# Reading a Binder Interface, One Substitution at a Time

The target is an IraD/Gp25-like domain-containing protein from Trinickia, possibly one domain of it: MLVDNDFLGRGWSFPIGLSTSGRLRWSTGEEKIRQSILIILRTVPGERVLMPTFGCRLGELVFAPDSNATRALAQAYVNEALRLWEPRIEPPAVTVDVDPKAPNVLQIAIDYVVRTTNRAGNLVYPFYLK

The binder is a 78-residue miniprotein, and this is the first parent sequence: SPLSKEERRERAKIMAGFIEQFLDYLEEKKKKGEPIENKEVIDFPIDYLDYNRDDLEEYLREQGKEKVAERLEKLLDQ

Co-folded model of the target and the binder:
């Protein structure tokens, strides 16, 4: 057998081990989508040998100054990556802000809707400059 | 809302660009009985391919890559 649930992780029902302790269990579909978004955003194109175009171009901005142009590029790069690599969501609303107390961090807020369930999701992804 | 035909074809073309290397890797691991050390590397690609399977298989056949489509089908039907 080339693939089984444990080998590839396709059948994992416990992305969060807390469900076995009696706490509310996340839907595996919703958690998979959140994890997928995080993986896409943190992966630099070329980093995955098996999927050389996979990822997000945010890494091109690591030495960029915090400017309106940098924030616009970050927004565009996130939208591009999620459009290509996360088809289970509708095109998300992406906003990029900077906390004045942490000027080297782009706070990337992503608000999305899951196509099959029409349920809203969100996450905030910190991207560190320099 | 459903993805447009153009969007689906764009992703199929992207998948076609890496699918043979991906299949080669998995088939070699299976042949040797070796585990995949970094499941993150595999989990997302499998979910992505499964979600887009019909579009990829159609594209592969259009490109004359029927044997690759058969290999993909074998992988995903396990």
């Amino acid at each position: 057998m080339l693939v089984d649930n444990d080998f590839l992780g396709r059948g994992w029902s416990f992305p969060i081990g807390l469900s076995t302790s009696g706490r509310l269990r996340w839907s595996t579909g919703e958690e998979k989508i959140r994890q997928s978004i995080l993986i896409i955003l943190r992966t630099v194109p070329g980093e995955r040998v098996l999927m050389p175009t996979f990822g997000c171009r945010l890494g091109e901005l690591v030495f960029a100054p915090d400017s309106n142009a940098t924030r616009a590029l970050a927004q565009a790069y996130v939208n591009e990556a999620l459009r290509l690599w996360e088809p289970r969501i509708e095109p998300p609303a992406v906003t990029v802000d900077v906390d004045p107390k942490a000027p080297n961090v782009l706070q990337i807020a992503i608000d999305y809707v899951v196509r099959t369930t029409n349920r809203a999701g969100n996450l905030v992804y910190p991207f560190y400059l320099k | 809302s459903p993805l447009s035909k153009e969007e689906r074809r764009e992703r199929a073309k992207i998948m076609a660009g890496f699918i043979e290397q991906f299949l080669d890797y998995l088939e070699e691991k299976k042949k040797k009985g070796e585990p995949i050390e970094n499941k993150e590397v595999i989990d997302f690609p499998i979910d992505y391919l499964d979600y887009n399977r019909d579009d990829l298989e159609e594209y592969l056949r259009e490109q004359g890559k029927e044997k690759v489509a058969e290999r993909l089908e074998k992988l995903l039907d396990q």

The site on the target has a greasy centre and a charged rim. I39, I40, L84 and W85 on helices, with L50, M51, F54 and P87 on loops, supply the nonpolar surface. Around them sit the positive charges of K32, R42, R48, R83, R88 and R115, with E90 as a lone acid. The binder covers this surface mostly with its first two helices, while its N-terminal loop reaches E90 and R115.

Each candidate below changes one or two binder residues in the current parent sequence and is compared with that parent. The structures are computed models, and whether a substitution helps, hurts or leaves binding alone is likewise a computed judgement, not a measurement.

## 1. V41A/N52K

Both positions are on the binder's helix 2. V41 lightly contacts the target's R48 and L50, and N52 grazes P87. Assess whether V41A/N52K damages binding to the target.

It does; predicted binding suffers badly, and the parent sequence stays. The model settles on no reliable placement for the variant, so its new contacts cannot be read. Alanine is smaller than valine and may give up nonpolar contact, but the pair does not show which substitution matters more.

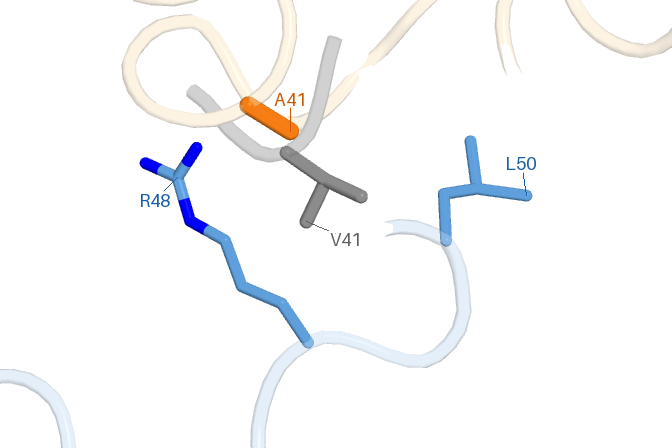
V41A on the binder, in orange over the old gray side chain, with the target's R48 and L50 in blue. In every panel, a dashed line is a polar contact in that particular model; a bond that most other predictions lack is treated as absent in the text.

## 2. E10Q

E10, on the binder's helix 1, forms a salt bridge with the target's R83 and rests against L84. Could you give me your best estimate of whether E10Q strengthens, weakens or preserves binding to the target?

Weakens, by this estimate, and the parent is kept. No dependable pose emerges for Q10. Glutamine is close to glutamate in size but has no charge, so the likely cost is the salt bridge with R83.

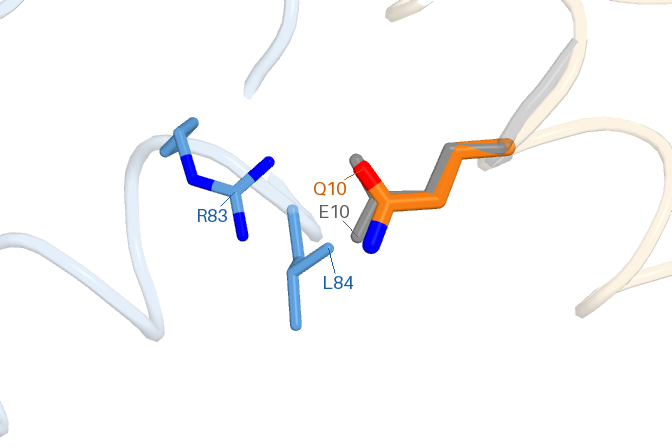
E10Q, laid onto the parent's pose, with the target's R83 and L84.

## 3. L3N/N52F

L3 lies in the binder's N-terminal loop, against the target's R115. N52, on helix 2, has only a slight contact with P87. Describe the change in predicted affinity resulting from L3N/N52F.

Predicted affinity falls steeply, so neither substitution is carried forward. The variant's pose is too uncertain to show what replaces the old contacts. Asparagine is shorter and more polar than leucine, which may weaken the packing at R115, though the bulky F52 could equally be at fault.

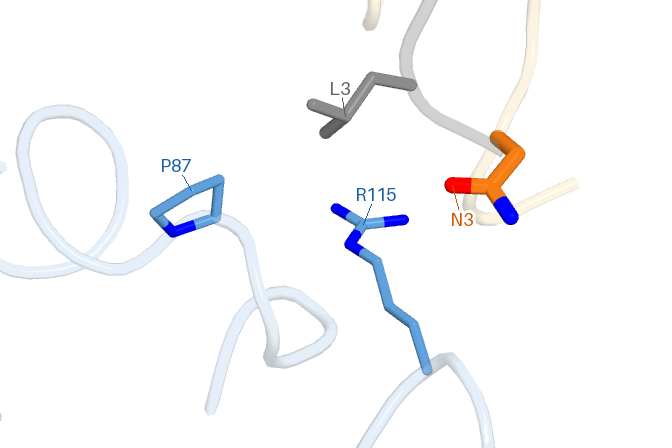
L3N, with the target's P87 and R115.

## 4. K30Q/I36F

K30, on helix 1, sits against the target's L2, and I36, in the loop between helices 1 and 2, sits against F7. Assess whether K30Q/I36F damages binding to the target.

It doesn't; predicted binding is about level. With no gain, the parent sequence remains. Q30 now contacts F7 instead of L2, and F36 keeps the contact with F7. One nonpolar side chain replaces another at position 36, which probably explains why so little changes.

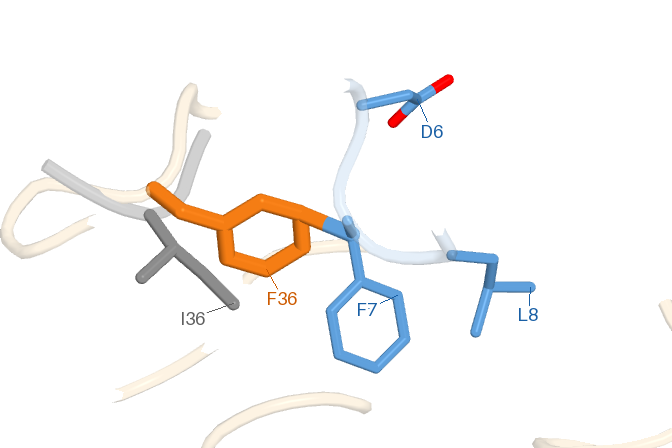
I36F, with the target's D6, F7 and L8.

## 5. Y48W

Y48, on the binder's helix 2, hydrogen-bonds through its side chain to the backbone of the target's L84 and lies against W85 and P87. Could you give me your best estimate of whether Y48W strengthens, weakens or preserves binding to the target?

Weakens, by this estimate; Y48 stays. The model gives no trustworthy placement for W48. Tryptophan is also aromatic, but it is larger and lacks tyrosine's hydroxyl, so the bond to L84 is probably lost.

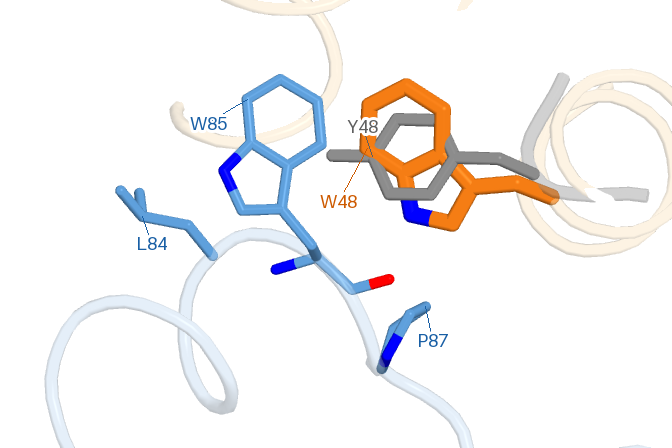
Y48W, with the target's L84, W85 and P87.

## 6. E10I/K39M

E10 again brings its salt bridge with R83 and its contact with L84. K39, at the start of helix 2, rests against the target's F7. Describe the change in predicted affinity resulting from E10I/K39M.

Predicted affinity falls, and the parent is unchanged. The new contacts cannot be read with confidence. Isoleucine, like glutamine before it, carries no charge to offer R83, a likely part of the loss; the share owed to K39M is unknown.

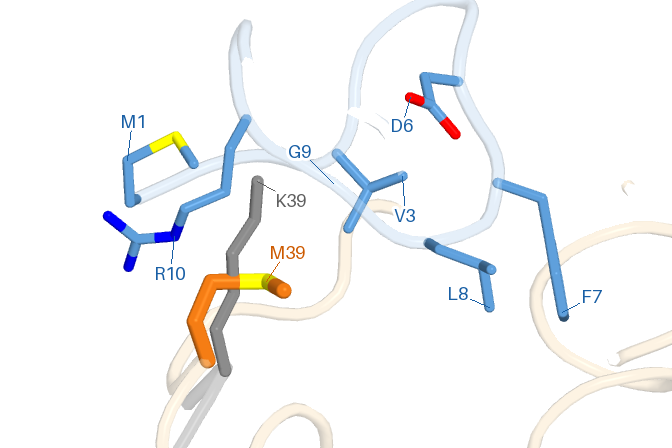
K39M, with the target's M1, V3, D6, F7, L8, G9 and R10.

## 7. R11E/Q21F

Both residues are on helix 1. R11 lies against the target's P87, while Q21 hydrogen-bonds through its side chain to the backbone of V49 and touches L50. Assess whether R11E/Q21F damages binding to the target.

It does; predicted binding drops sharply, and both old residues stay. The variant has no clear pose. Phenylalanine's side chain cannot form the hydrogen bond that Q21 makes, and R11E reverses a charge; either could contribute.

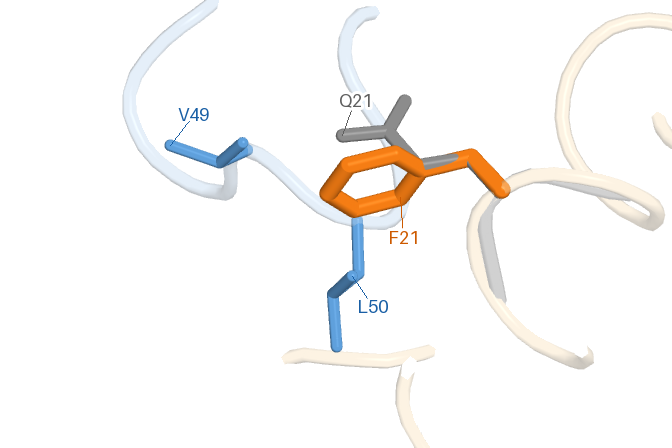
Q21F, laid onto the parent's pose, with the target's V49 and L50.

## 8. D50G

D50, on the binder's helix 2, only brushes the target's R10. Could you give me your best estimate of whether D50G strengthens, weakens or preserves binding to the target?

Weakens, by this estimate, so D50 is retained. The variant's contacts are not resolved. Glycine removes a negative charge near R10 and is also poorly suited to helices, so the harm may come partly from within the binder.

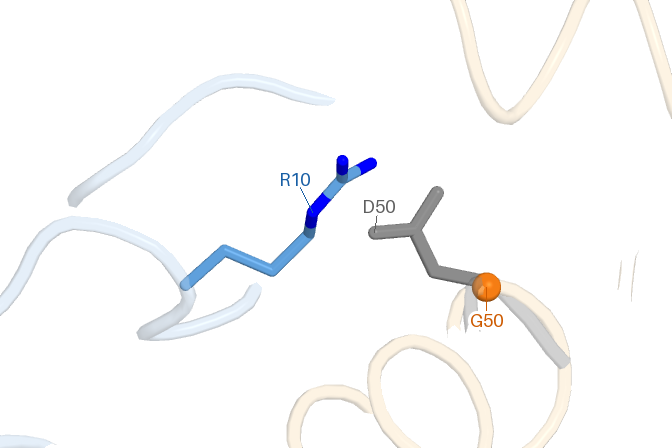
D50G, laid onto the parent's pose, with the target's R10.

## 9. R11Q/I36L

R11 touches the target's P87 from helix 1, and I36 touches F7 from the loop. Describe the change in predicted affinity resulting from R11Q/I36L.

Predicted affinity falls a long way, and the parent holds its place. Again there is no firm pose to interpret. Because I36F is tolerated in candidate 4, R11Q looks the likelier culprit: glutamine is shorter than arginine and uncharged. That remains an inference, since the two changes arrive together.

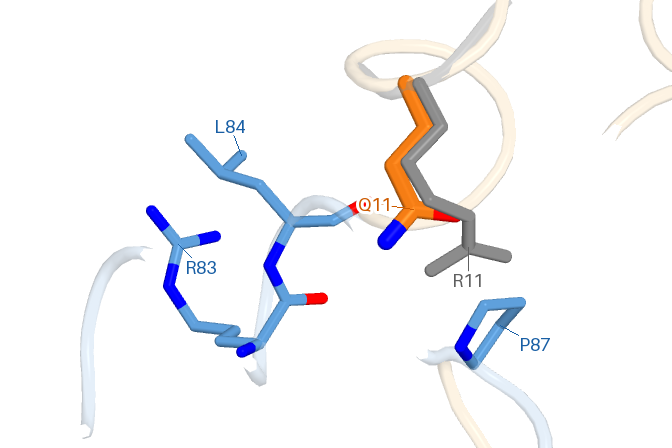
R11Q, laid onto the parent's pose, with the target's R83, L84 and P87.

## 10. L3E/D50E

L3 packs against the target's R115 from the N-terminal loop, and D50 barely reaches R10 from helix 2. Assess whether L3E/D50E damages binding to the target.

It doesn't; predicted binding improves, and both substitutions enter the parent sequence. E3 keeps the contact with R115, while E50 now packs against R10 and forms a salt bridge with it. Glutamate is one carbon longer than aspartate, which probably helps it reach R10. How the gain divides between the two positions is not known.

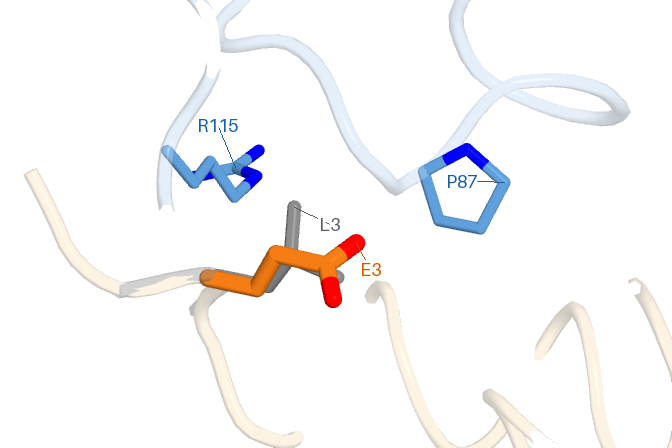
L3E, with the target's P87 and R115.

## 11. F18H

F18, on the binder's helix 1, sits against the target's M51 and W85. Could you give me your best estimate of whether F18H strengthens, weakens or preserves binding to the target?

Weakens, by this estimate, and F18 is kept. H18 still touches M51, adds P52 and T53, and hydrogen-bonds to T53, but its contact with W85 disappears. The binder's F44 now packs on W85. Histidine is more polar than phenylalanine, so it likely suits this greasy patch less well, even with an added hydrogen bond.

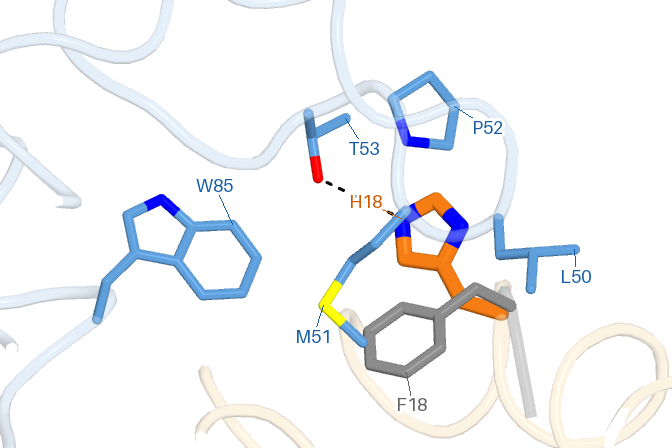
F18H, with the target's L50, M51, P52, T53 and W85.

## 12. P45I

P45, near the start of the binder's helix 2, packs against the target's M51. Describe the change in predicted affinity resulting from P45I.

Predicted affinity holds roughly steady, so the parent sequence is not replaced. I45 rests on M51 just as P45 does. Both side chains are nonpolar, which fits the neutral result.

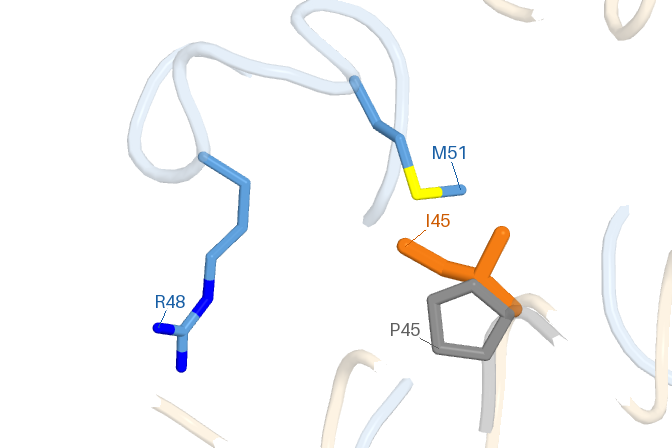
P45I, with the target's R48 and M51.

## 13. E10R/R11M

These neighbours on helix 1 meet different partners: E10 pairs with the target's R83 and touches L84, while R11 lies on P87. Assess whether E10R/R11M damages binding to the target.

It does; predicted binding suffers heavily, and the parent stands. No reliable pose is available. R10 would place a positive charge where the parent has a negative one facing R83, so repulsion is a likely factor, with R11M possibly adding to it.

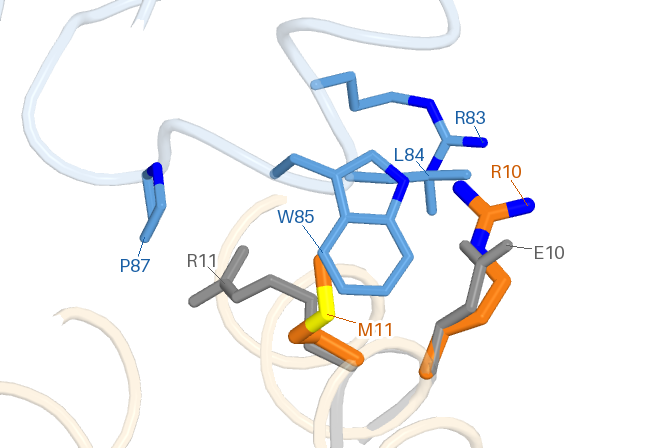
E10R/R11M, laid onto the parent's pose, with the target's R83, L84, W85 and P87.

## 14. S1H/Y25I

S1, at the binder's N-terminus, hydrogen-bonds through its backbone to the target's E90 and R115. Y25, on helix 1, packs on L50. Could you give me your best estimate of whether S1H/Y25I strengthens, weakens or preserves binding to the target?

Weakens, by this estimate, and by a wide margin; the parent is unchanged. Yet H1 keeps both backbone bonds and adds a hydrogen bond and packing to E90, and I25 still touches L50. These contacts do not explain the loss, and the pair leaves its source open.

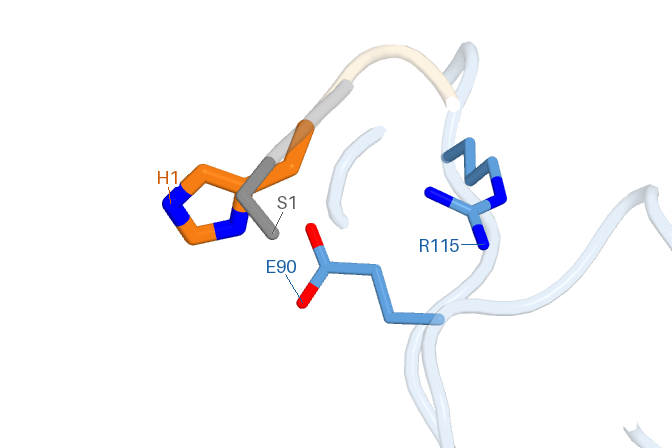
S1H, with the target's E90 and R115.

## 15. Q21K/P45I

In the current parent, Q21 packs on the target's L50 from helix 1, and P45 packs on M51 from helix 2. Describe the change in predicted affinity resulting from Q21K/P45I.

Predicted affinity rises, and both substitutions are carried forward. I45 stays on M51, but K21 only skims L50. The pose shifts, and F22 loses its contact with L50, as Y51 does its hydrogen bond to the backbone of P87. P45I alone is neutral in this same parent, so the gain seems to need Q21K, alone or in combination. The contacts do not show why.

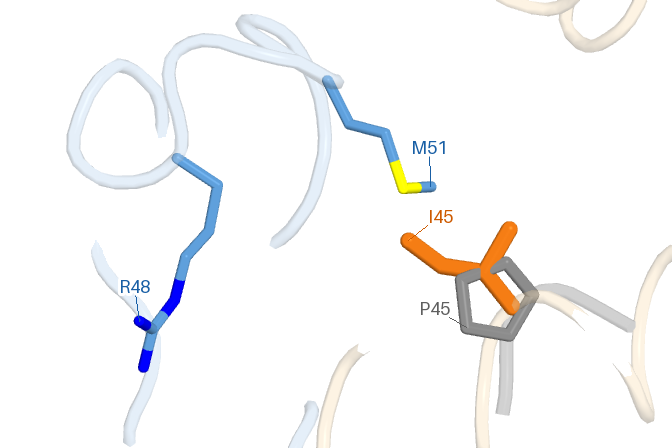
P45I, with the target's R48 and M51.

## 16. I42L

I42, on the binder's helix 2, has no lasting contact with the target. Assess whether I42L damages binding to the target.

It doesn't; predicted binding improves, and L42 joins the parent sequence. L42 makes no steady target contact either, but the pose shifts: E10 packs on L84, and Y51 regains its hydrogen bond to the backbone of P87. Leucine and isoleucine are equally greasy but differently shaped, so the effect is probably indirect.

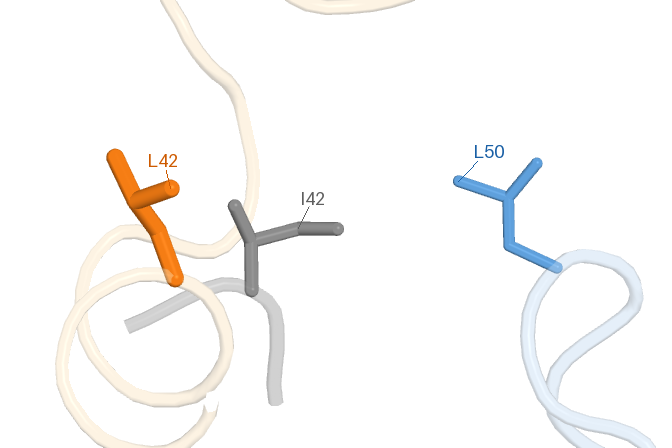
I42L, with the target's L50.

## 17. M15I/N38D

M15, on helix 1, has no steady target contact, and N38, in the loop before helix 2, grazes the target's R48. Could you give me your best estimate of whether M15I/N38D strengthens, weakens or preserves binding to the target?

Preserves it, by this estimate, so the parent remains. D38 packs on R48 and forms a salt bridge with it, as opposite charges allow. The pose also shifts and E10 loses its contact with L84, which may offset the new pairing.

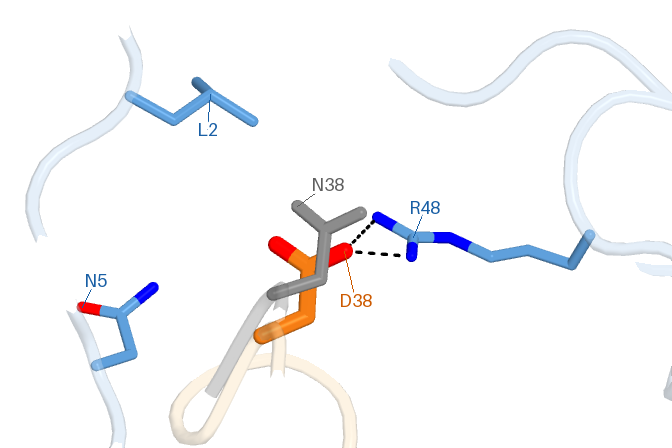
N38D, with the target's L2, N5 and R48.

## 18. R11F/D77N

R11 packs on the target's P87, while D77, on the binder's helix 3, has no steady target contact. Describe the change in predicted affinity resulting from R11F/D77N.

Predicted affinity falls dramatically, and neither substitution is kept. The variant's placement is unclear. Phenylalanine is nonpolar but lacks arginine's charge, which may be what position 11 misses; D77N cannot be cleared of blame.

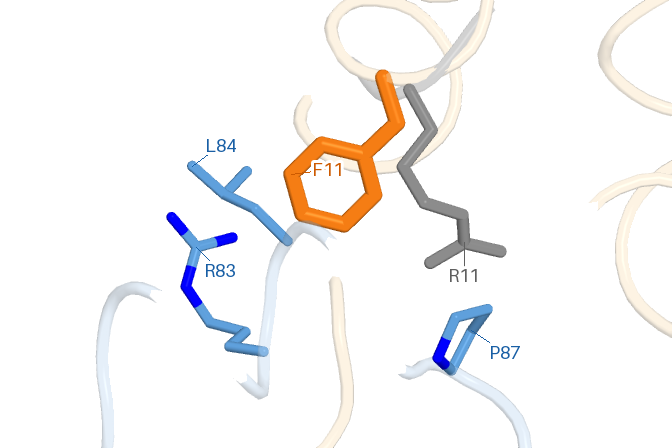
R11F, laid onto the parent's pose, with the target's R83, L84 and P87.

## 19. N38D

N38 appears here alone, still with only a faint contact to the target's R48. Assess whether N38D damages binding to the target.

It doesn't; predicted binding is stable, and the parent sequence is retained. D38 again forms a salt bridge with R48. The pose shifts, bringing L26 against F7 and L8, and K30 against F7. Even so, these extra contacts bring no clear predicted gain, and the model does not show why.

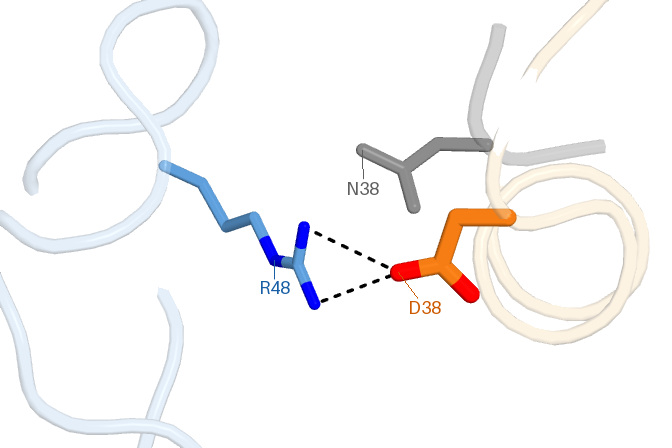
N38D, with the target's R48.

## The design that comes out best

The best design overall is the parent sequence from candidate 16, carrying L3E, Q21K, I42L, P45I and D50E. Its predicted binding is far better than the starting design's: SPESKEERRERAKIMAGFIEKFLDYLEEKKKKGEPIENKEVLDFIIDYLEYNRDDLEEYLREQGKEKVAERLEKLLDQ

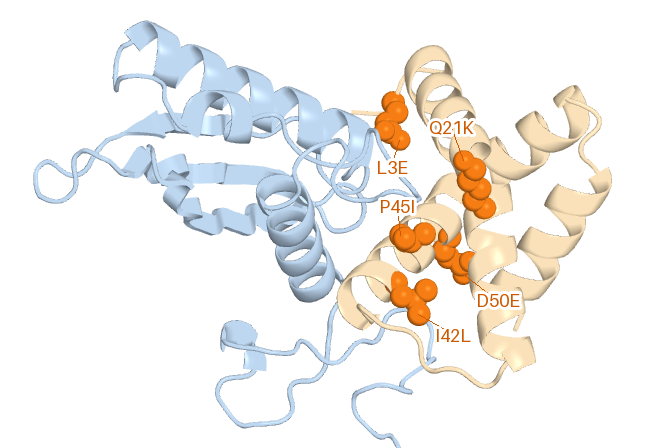
The whole final complex, with the target in pale blue, the binder in pale orange and the side chains that differ from the start as orange spheres.

## What this target wants from a binder

The predictions favor a greasy core with charges matched around it. At the centre, F18 and F44 pack on W85, joined by I14. Position 18 favors a nonpolar aromatic, as histidine costs binding there; F44 is never varied. Y48 is best left as tyrosine, which combines a ring with a hydrogen bond to the backbone of L84. Position 45 needs only a nonpolar side chain on M51, and proline or isoleucine serves.

At the rim, the target's many arginines favor acids on the binder. E10 is the clearest case: removing its charge alone weakens predicted binding, and both other replacements, made in pairs, also lose. Glutamates at 3 and 50 arrive together in an improved design, so their separate worth is unsettled, but glycine at 50 is one to avoid. An acid at 38 pairs with R48 without a clear benefit.

R11 deserves caution. Glutamate, glutamine, methionine and phenylalanine all accompany large predicted losses, though always beside a second substitution. Changes at 52 also appear only in poor pairs, so their effect is uncertain.

Finally, contacts are not the whole story. I42L helps without touching the target, and N38D gains a salt bridge without improving the prediction. A new contact is a reason to test a substitution, not proof that it helps.